This site asks a binder to cover exposed hydrophobic side chains while also satisfying the backbone groups and charges scattered among them. It lies across the strands and loops of the biotin carboxyl carrier protein of acetyl-CoA carboxylase from Myxococcia, and the sequence used may be one domain of that protein.

Target sequence: MVVRAPTSGRLYRKPGPDRPPFVEVGSVVEPGATLCLLEVMKTFHRVAYGGDGLPARARVVAFLVDDEADVDAGDPIVQVEPA

Starting minibinder, 94 residues: QLDIDKVKNDKDIKLFYKEFSKMFPEEAKILSKAVKLVLKESKEKNIDKLVELTAKKIKEIAPDYYEIYENYGSKYMDELKANIKVFILYFKSQ

Folding the sequences together gives this model.
């Protein structure tokens, strides 16, 4: 099960370079939890867990995109499993 | 067109506001709320001071959003303030 990028942009796993990631492998998330940011033209967009086909409660299995890497809309970015 | 450096006049301000709001609806809601509050509550006329008051208002009403820009540094914070300026000019023209 994968969460996909809602837009193109640069993916940031952290709320700041010296801050811990929003979530880590093993984190349990529910709809509305911040997974990462997408930056487009220096504006940050919050990517929240949720959507059709995803479990109501999930465990983060893997990040499929490195911190600060570029993504296209629809790219798999986070792998989850039912928790 | 979403190039802040190319915003020169009222036509550009309206276009930027419209396109920014379409591309970043959550962010536009935060900026609009902060600008409206500052313009309602302050007698300040200087645009640069209004931008600083609005940035402070964003920190109050959306601290997590504001802190991302603060944490990633001045080039991102400068972009936020440039976006604030366009929103101020937009709402003053209403």
């Amino acid at each position: 099960m994968v969460v996909r990028a809602p837009t193109s942009g640069r993916l940031y796993r952290k709320p700041g370079p010296d801050r811990p990631p929003f979530v880590e492998v093993g984190s349990v998330v529910e709809p509305g939890a911040t997974l990462c940011l997408l930056e487009v033209m220096k504006t940050f967009h919050r990517v929240a867990y949720g959507g059709d086909g995803l479990p109501a409660r999930a465990r983060v299995v893997a990040f499929l995109v490195d911190d600060e890497a570029d993504v296209d809309a629809g790219d798999p970015i986070v792998q989850v499993e039912p928790a | 067109q979403l190039d802040i450096d190319k915003v020169k006049n009222d036509k550009d301000i309206k276009l930027f506001y419209k396109e920014f709001s379409k591309m970043f609806p959550e962010e536009a809601k935060i900026l609009s709320k902060a600008v409206k509050l500052v313009l309602k509550e302050s007698k300040e006329k200087n645009i640069d001071k209004l931008v600083e008051l609005t940035a402070k208002k964003i920190k109050e009403i959306a601290p997590d959003y504001y802190e991302i820009y603060e944490n990633y540094g001045s080039k991102y914070m400068d972009e936020l303030k440039a976006n604030i300026k366009v929103f101020i000019l937009y709402f003053k023209s209403q």

All structures and effects on binding described here are computational predictions, not laboratory measurements.

At the start, binder helix 4 lays Ile68, Tyr69 and Tyr72 against target Phe44 and reaches the target loop from Lys14 to Pro17. Binder Phe20 and Phe24 meet target Thr43, while helix 5 faces target Glu39 and Lys42. Each mutant is made from the current lead, the best design so far, and compared with it.

## Mutant 1: E19V and Y65W

E19V in helix 1 and Y65W in helix 4 together outperform the starting design in silico. Binder Tyr65 only grazes target Phe44, whereas Trp65 hydrogen-bonds to its backbone. Position 19 has no stable target contact before or after. Elsewhere, binder Glu27 gains a hydrogen bond to target His45, and binder Glu26 loses its salt bridge to target Arg46. Tryptophan is a plausible contributor, but this pair cannot establish that. Both replacements carry forward.

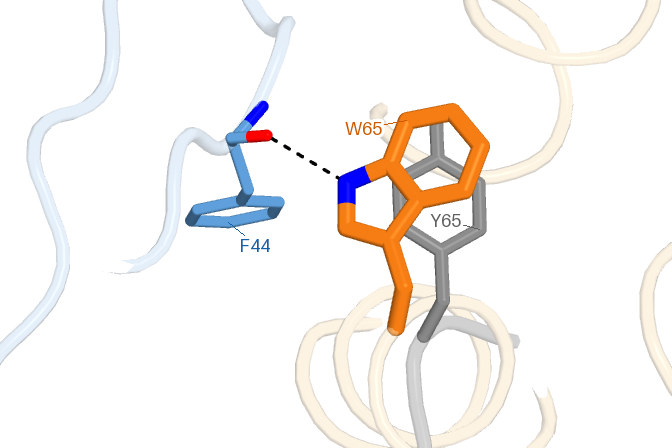
Y65W beside target Phe44, with the old side chain in gray, the new one in orange and the target in blue. Only one of the repeated predictions is pictured each time, with dashes for its possible hydrogen bonds; a bond that most other predictions lack is treated as absent in the text.

## Mutant 2: F24Y, E26K and N71Q

With F24Y in a loop, E26K in helix 2 and N71Q in helix 4, predicted affinity falls sharply. In the current lead, Phe24 rests on target Val40 and Thr43, Asn71 hydrogen-bonds to the backbone of target Pro15, and Glu26 has no lasting partner. The mutant cannot be placed reliably on the target, so its contacts offer no explanation.

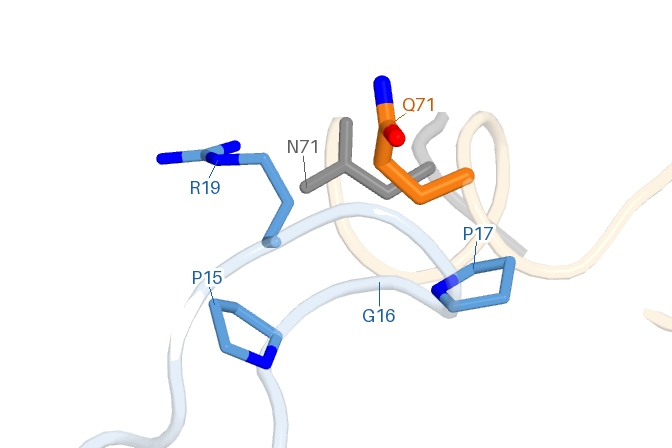
N71Q with target Pro15, Gly16, Pro17 and Arg19.

## Mutant 3: Y69A

Y69A, in helix 4, is predicted to be strongly deleterious. Binder Tyr69 lies against target Phe44 and hydrogen-bonds to its backbone, and alanine does neither. Nearby binder Ile68 and Asn71 also lose some packing. A methyl group is probably too small to stand in for a ring and its hydroxyl.

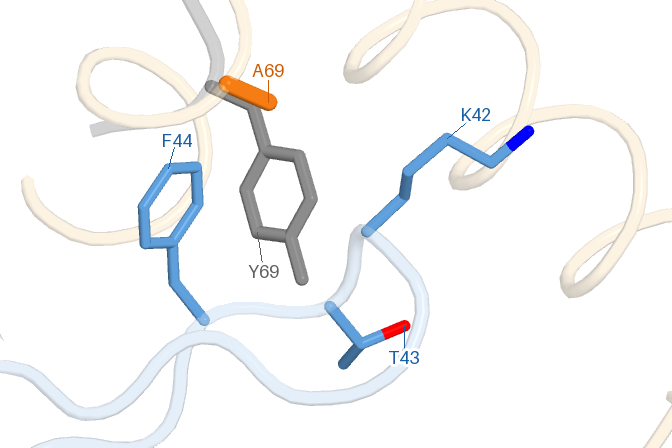
Y69A with target Lys42, Thr43 and Phe44.

## Mutant 4: F20T, W65M and Y72V

Combining F20T in helix 1 with W65M and Y72V in helix 4 puts the mutant far behind in the prediction. It removes the rings that touch target Thr43 (binder Phe20), bond to the target backbone (Trp65), and span target Tyr12, Phe44 and the Pro15 loop (Tyr72). No dependable bound arrangement emerges, and the loss cannot be assigned to one replacement.

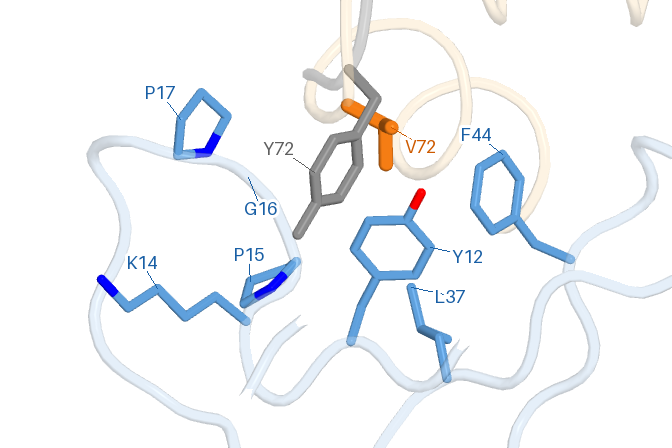
Y72V with target Tyr12, Lys14 to Pro17, Leu37 and Phe44.

## Mutant 5: Y69L

Y69L underperforms the current lead in silico by a wide margin. Leucine retains contact with target Phe44 but cannot supply tyrosine's hydrogen bond to the backbone, and binder Glu27 loses its bond to target His45. Taken with alanine, this suggests that hydrophobic contact alone is insufficient here, though the roles of ring and hydroxyl remain unseparated.

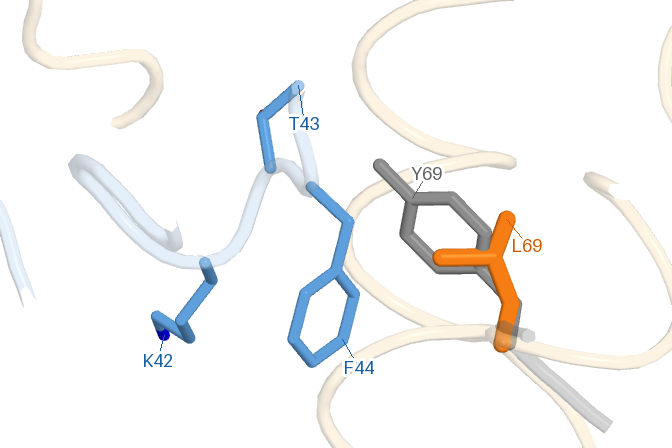
Y69L with target Lys42, Thr43 and Phe44.

## Mutant 6: E79W

E79W, in helix 5, is predicted to be roughly neutral. Like glutamate, tryptophan leans on target Lys42, and it adds hydrogen bonds to target Thr43 and the Met41 backbone. The contacts do not explain why these additions bring no gain. The current lead keeps Glu79.

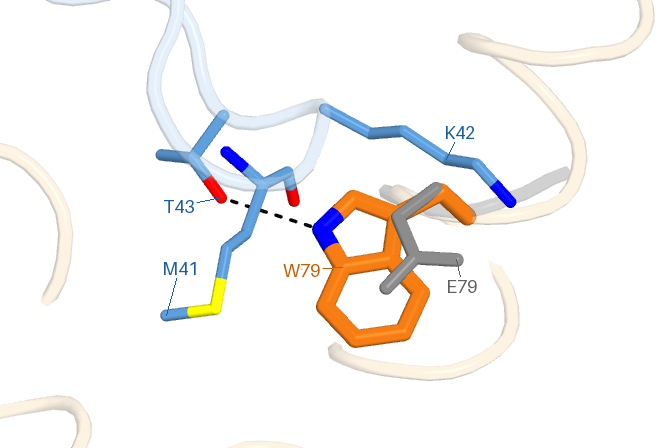
E79W with target Met41, Lys42 and Thr43.

## Mutant 7: Y76K

With Y76K in helix 5, predicted affinity rises. Lysine preserves tyrosine's hydrogen bond to target Tyr12 and its packing against target Glu39 and Phe44. It gives up contact with target Lys42 but forms a salt bridge to Glu39. Binder Ile4 and Asp5 now engage target Lys42, and binder Phe16 reaches target Met41. Lysine probably suits this spot because its hydrocarbon stem can pack while its positive tip pairs with the acid. This mutant becomes the current lead.

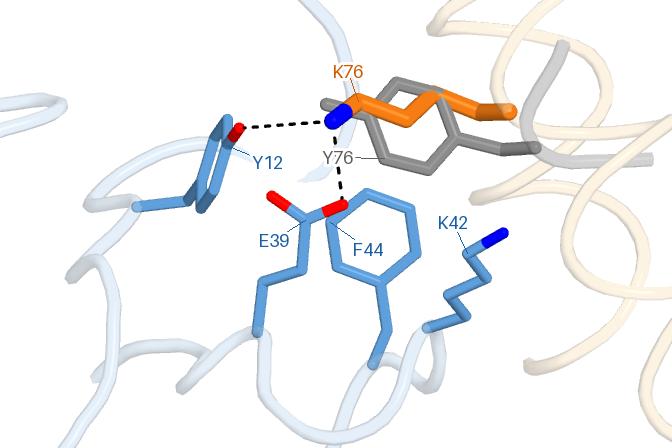
Y76K with target Tyr12, Glu39, Lys42 and Phe44.

## Mutant 8: E27D

E27D, in helix 2, comes out far behind in the prediction. Both acids touch and hydrogen-bond to target His45, so the local contacts do not explain it. However, binder Phe24 loses target Met41 and Thr43, and binder Tyr69 exchanges its hydrogen bond to Thr43 for packing. Aspartate is one methylene shorter, and keeping its bond may pull the surrounding interface out of position.

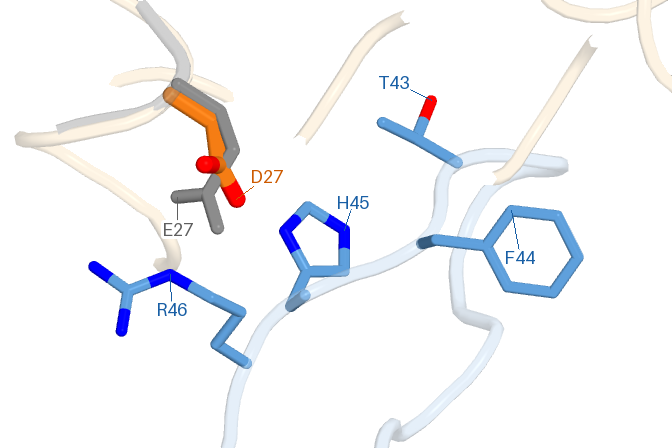
E27D with target Thr43, Phe44, His45 and Arg46.

## Mutant 9: F20W, E27L and K76Y

Together, F20W, E27L and K76Y are predicted to be deleterious. Binder Trp20 keeps target Thr43 but loses Met41, Leu27 gives up the hydrogen bond to target His45, and Tyr76 lacks the salt bridge to target Glu39. Any of these could contribute, and new packing by binder Met23 and Trp65 apparently does not compensate.

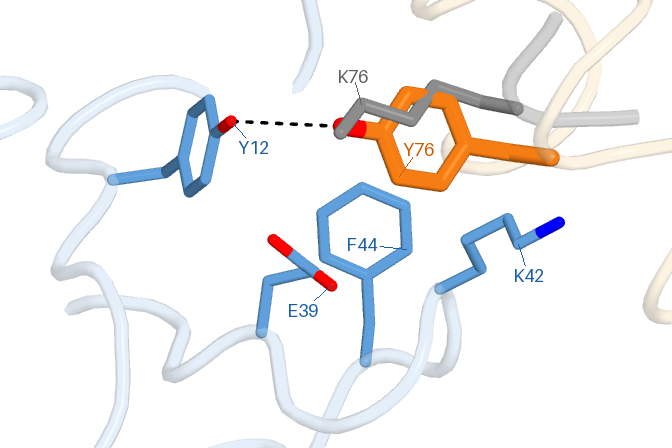
K76Y with target Tyr12, Glu39, Lys42 and Phe44.

## Mutant 10: F24N

The loop replacement F24N underperforms in silico. In the current lead, Phe24 covers target Val40, Met41, Thr43 and His45, while asparagine reaches only His45. Binder Ile4 and Asp5 also lose their contacts with target Lys42. A small polar amide seems poorly suited to covering this broad patch.

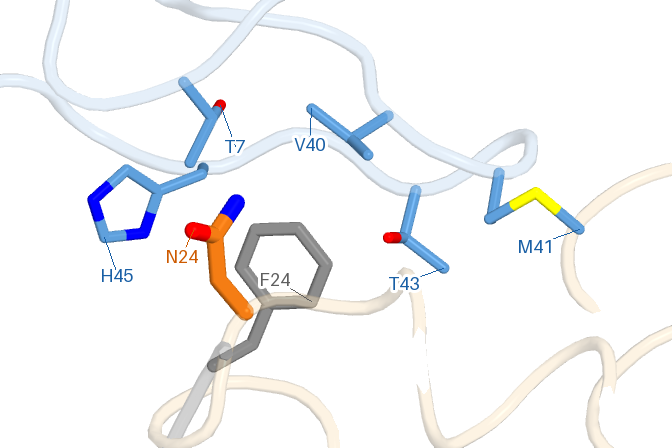
F24N with target Thr7, Val40, Met41, Thr43 and His45.

## Mutant 11: F24Y, E67Q and N83Q

When F24Y joins E67Q in helix 4 and N83Q in helix 5, predicted affinity falls steeply. Binder Tyr24 gains a hydrogen bond to the backbone of target Val40 but loses Met41. Neutral Gln67 drops the salt bridge to target Arg19. Gln83 keeps a bond to the backbone of target Lys42 and trades the Met41 backbone for Thr43. The lost charge pair and reduced contact with Met41 are possible causes, but neither is isolated.

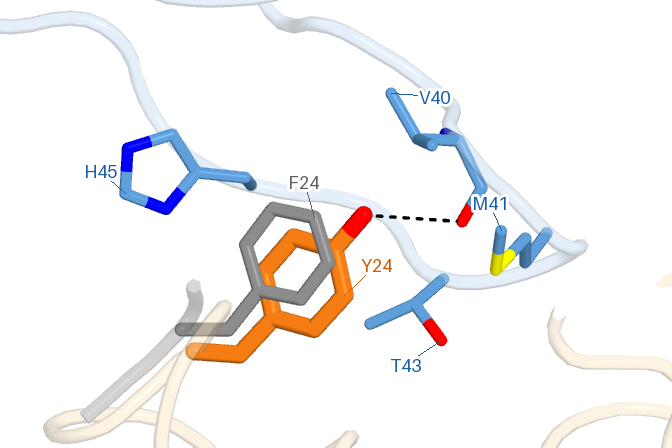
F24Y with target Val40, Met41, Thr43 and His45.

## Mutant 12: F16E, K76Y and L80F

The mutant carrying F16E in helix 1 with K76Y and L80F in helix 5 comes out behind in the prediction. Binder Glu16 loses phenylalanine's contact with target Met41, and Tyr76 again forfeits the salt bridge to target Glu39. Leu80 only brushes target Lys42, and Phe80 finds no stable partner. Losses of both nonpolar contact and charge pairing may contribute.

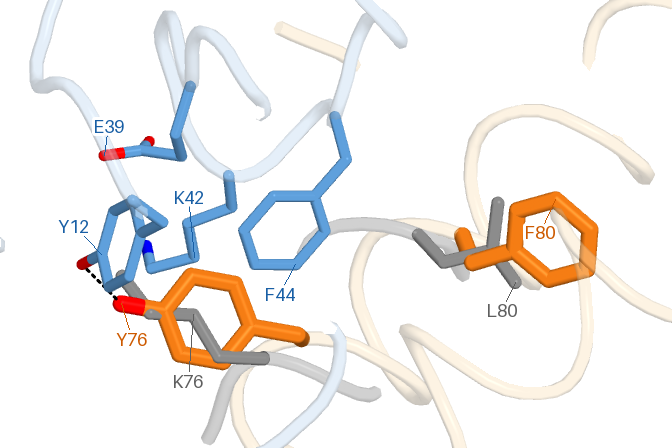
K76Y and L80F with target Tyr12, Glu39, Lys42 and Phe44.

## Mutant 13: W65I

W65I is predicted to be deleterious. The isoleucine side chain cannot hydrogen-bond to the backbone of target Phe44 and makes no persistent target contact. Binder Phe16 and Val19 also lose their contacts with target Met41. This single replacement supports a role for Trp65 itself, probably through the reach and NH donor of its indole ring.

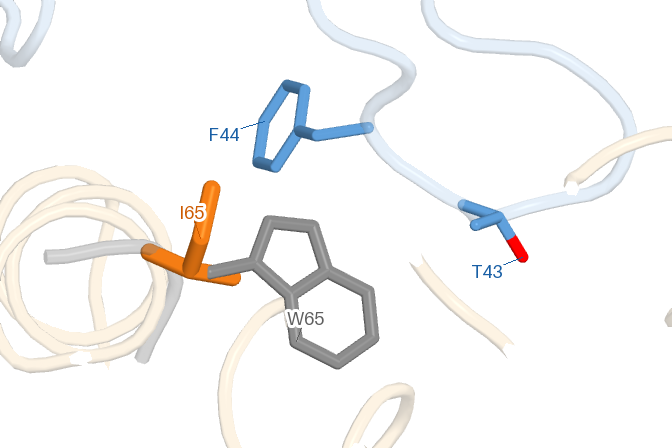
W65I with target Thr43 and Phe44.

## Mutant 14: N71Y, K76V and L80D

N71Y, K76V and L80D together underperform badly in silico. They remove the amide that bonds to the backbone of target Pro15 and the amine that pairs with target Glu39, and they put a charge in place of a leucine. The modelled complex is too uncertain to show what the new side chains do.

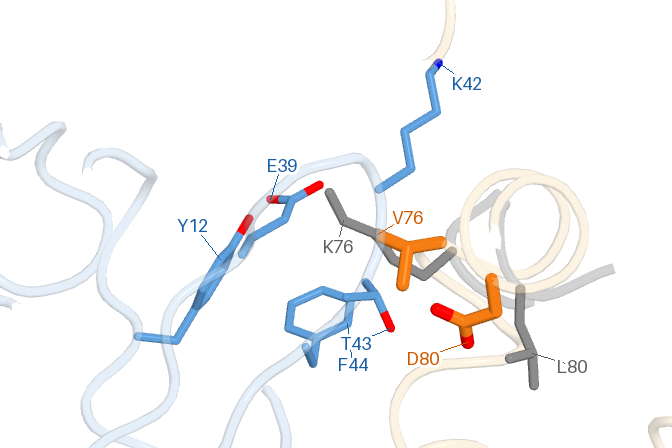
K76V and L80D with target Tyr12, Glu39, Lys42, Thr43 and Phe44.

## Mutant 15: F20N and E79A

With F20N and E79A, predicted affinity falls. Binder Asn20 only skims target Met41 and Thr43, where phenylalanine packs against both. Ala79 keeps contact with target Lys42 and removes a negative charge near target Glu39. Any electrostatic relief may be outweighed by the lost ring or by altered hydrogen bonding at binder Tyr69 and Asn83.

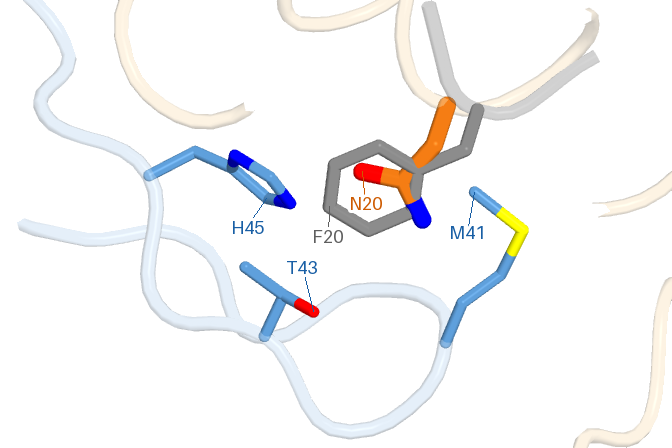
F20N with target Met41, Thr43 and His45.

## Mutant 16: I4Y, D5T and E79D

I4Y and D5T in the N-terminal loop, combined with E79D, come out ahead in the prediction. Binder Tyr4 rests on target Lys42 as isoleucine does, while Thr5 loses the salt bridge to it. Asp79 still touches that lysine and remains near the like charge of target Glu39. Binder Met23 gains contact with target Met41, but the contacts give no clear explanation for the improvement. All three replacements enter the current lead.

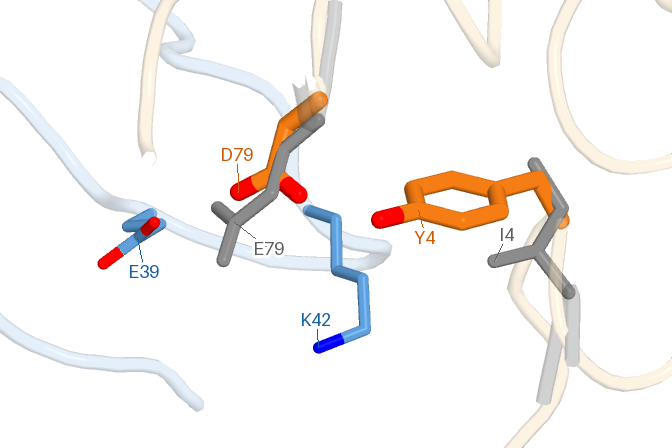
E79D and I4Y with target Glu39 and Lys42.

## Mutant 17: F24L and W65Y

F24L with W65Y is predicted to be strongly deleterious. Of the target patch under binder Phe24, leucine retains only His45. Binder Tyr65 makes glancing contact with target Thr43 and Phe44 without tryptophan's backbone bond. Binder Lys18 and Lys22 now meet target Met41 as Phe16 and Phe20 leave it, suggesting that the pair shifts how helix 1 sits.

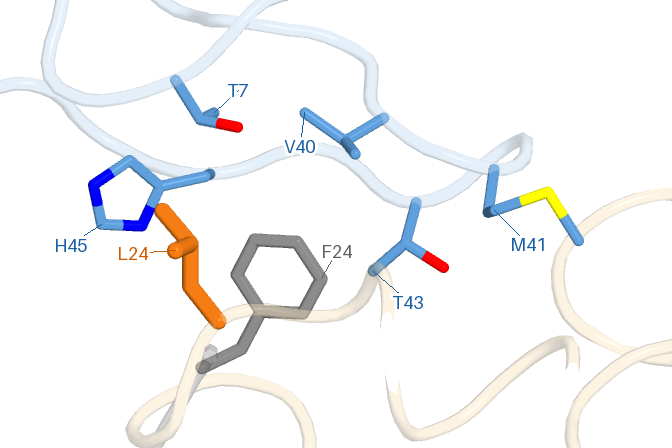
F24L with target Thr7, Val40, Met41, Thr43 and His45.

## What the target asks of a binder

The best design overall is mutant 16, which carries I4Y, D5T, E19V, Y65W, Y76K and E79D. It far outperforms the starting design in silico, and its interface is predicted with confidence.

Final sequence: QLDYTKVKNDKDIKLFYKVFSKMFPEEAKILSKAVKLVLKESKEKNIDKLVELTAKKIKEIAPDWYEIYENYGSKKMDDLKANIKVFILYFKSQ

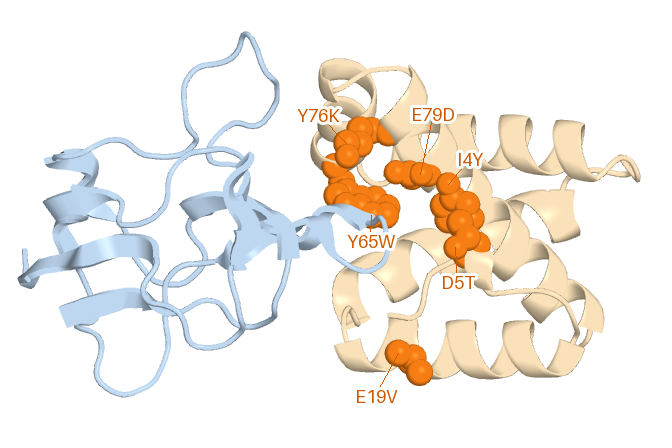
The final complex, with the target in pale blue, the binder in pale orange and side chains that differ from the start as orange spheres.

The predictions favor aromatic side chains that can also hydrogen-bond along binder helix 4. Trp65 and Tyr69 both bond to the backbone of target Phe44, and single aliphatic replacements lower predicted affinity at each. Binder Ile68, Asn71 and Tyr72 cover the region around target Pro15, and binder Glu67 pairs with target Arg19, although none of these is tested alone.

Around target Met41 and Thr43, the predictions favor hydrophobic cover from binder Phe16, Val19, Phe20, Met23 and Phe24, with the most direct evidence for Phe24. Among polar contacts, they favor lysine at binder position 76 opposite target Glu39, and glutamate at 27 opposite target His45. Binder position 79 appears more tolerant.

The modelled outcomes argue against shrinking the interface rings, shortening binder Glu27 or removing the charge of binder Lys76. They also caution against assuming that a conservative replacement is safe or that an added hydrogen bond will help, since this site appears to depend on a side chain's reach as well as its chemistry.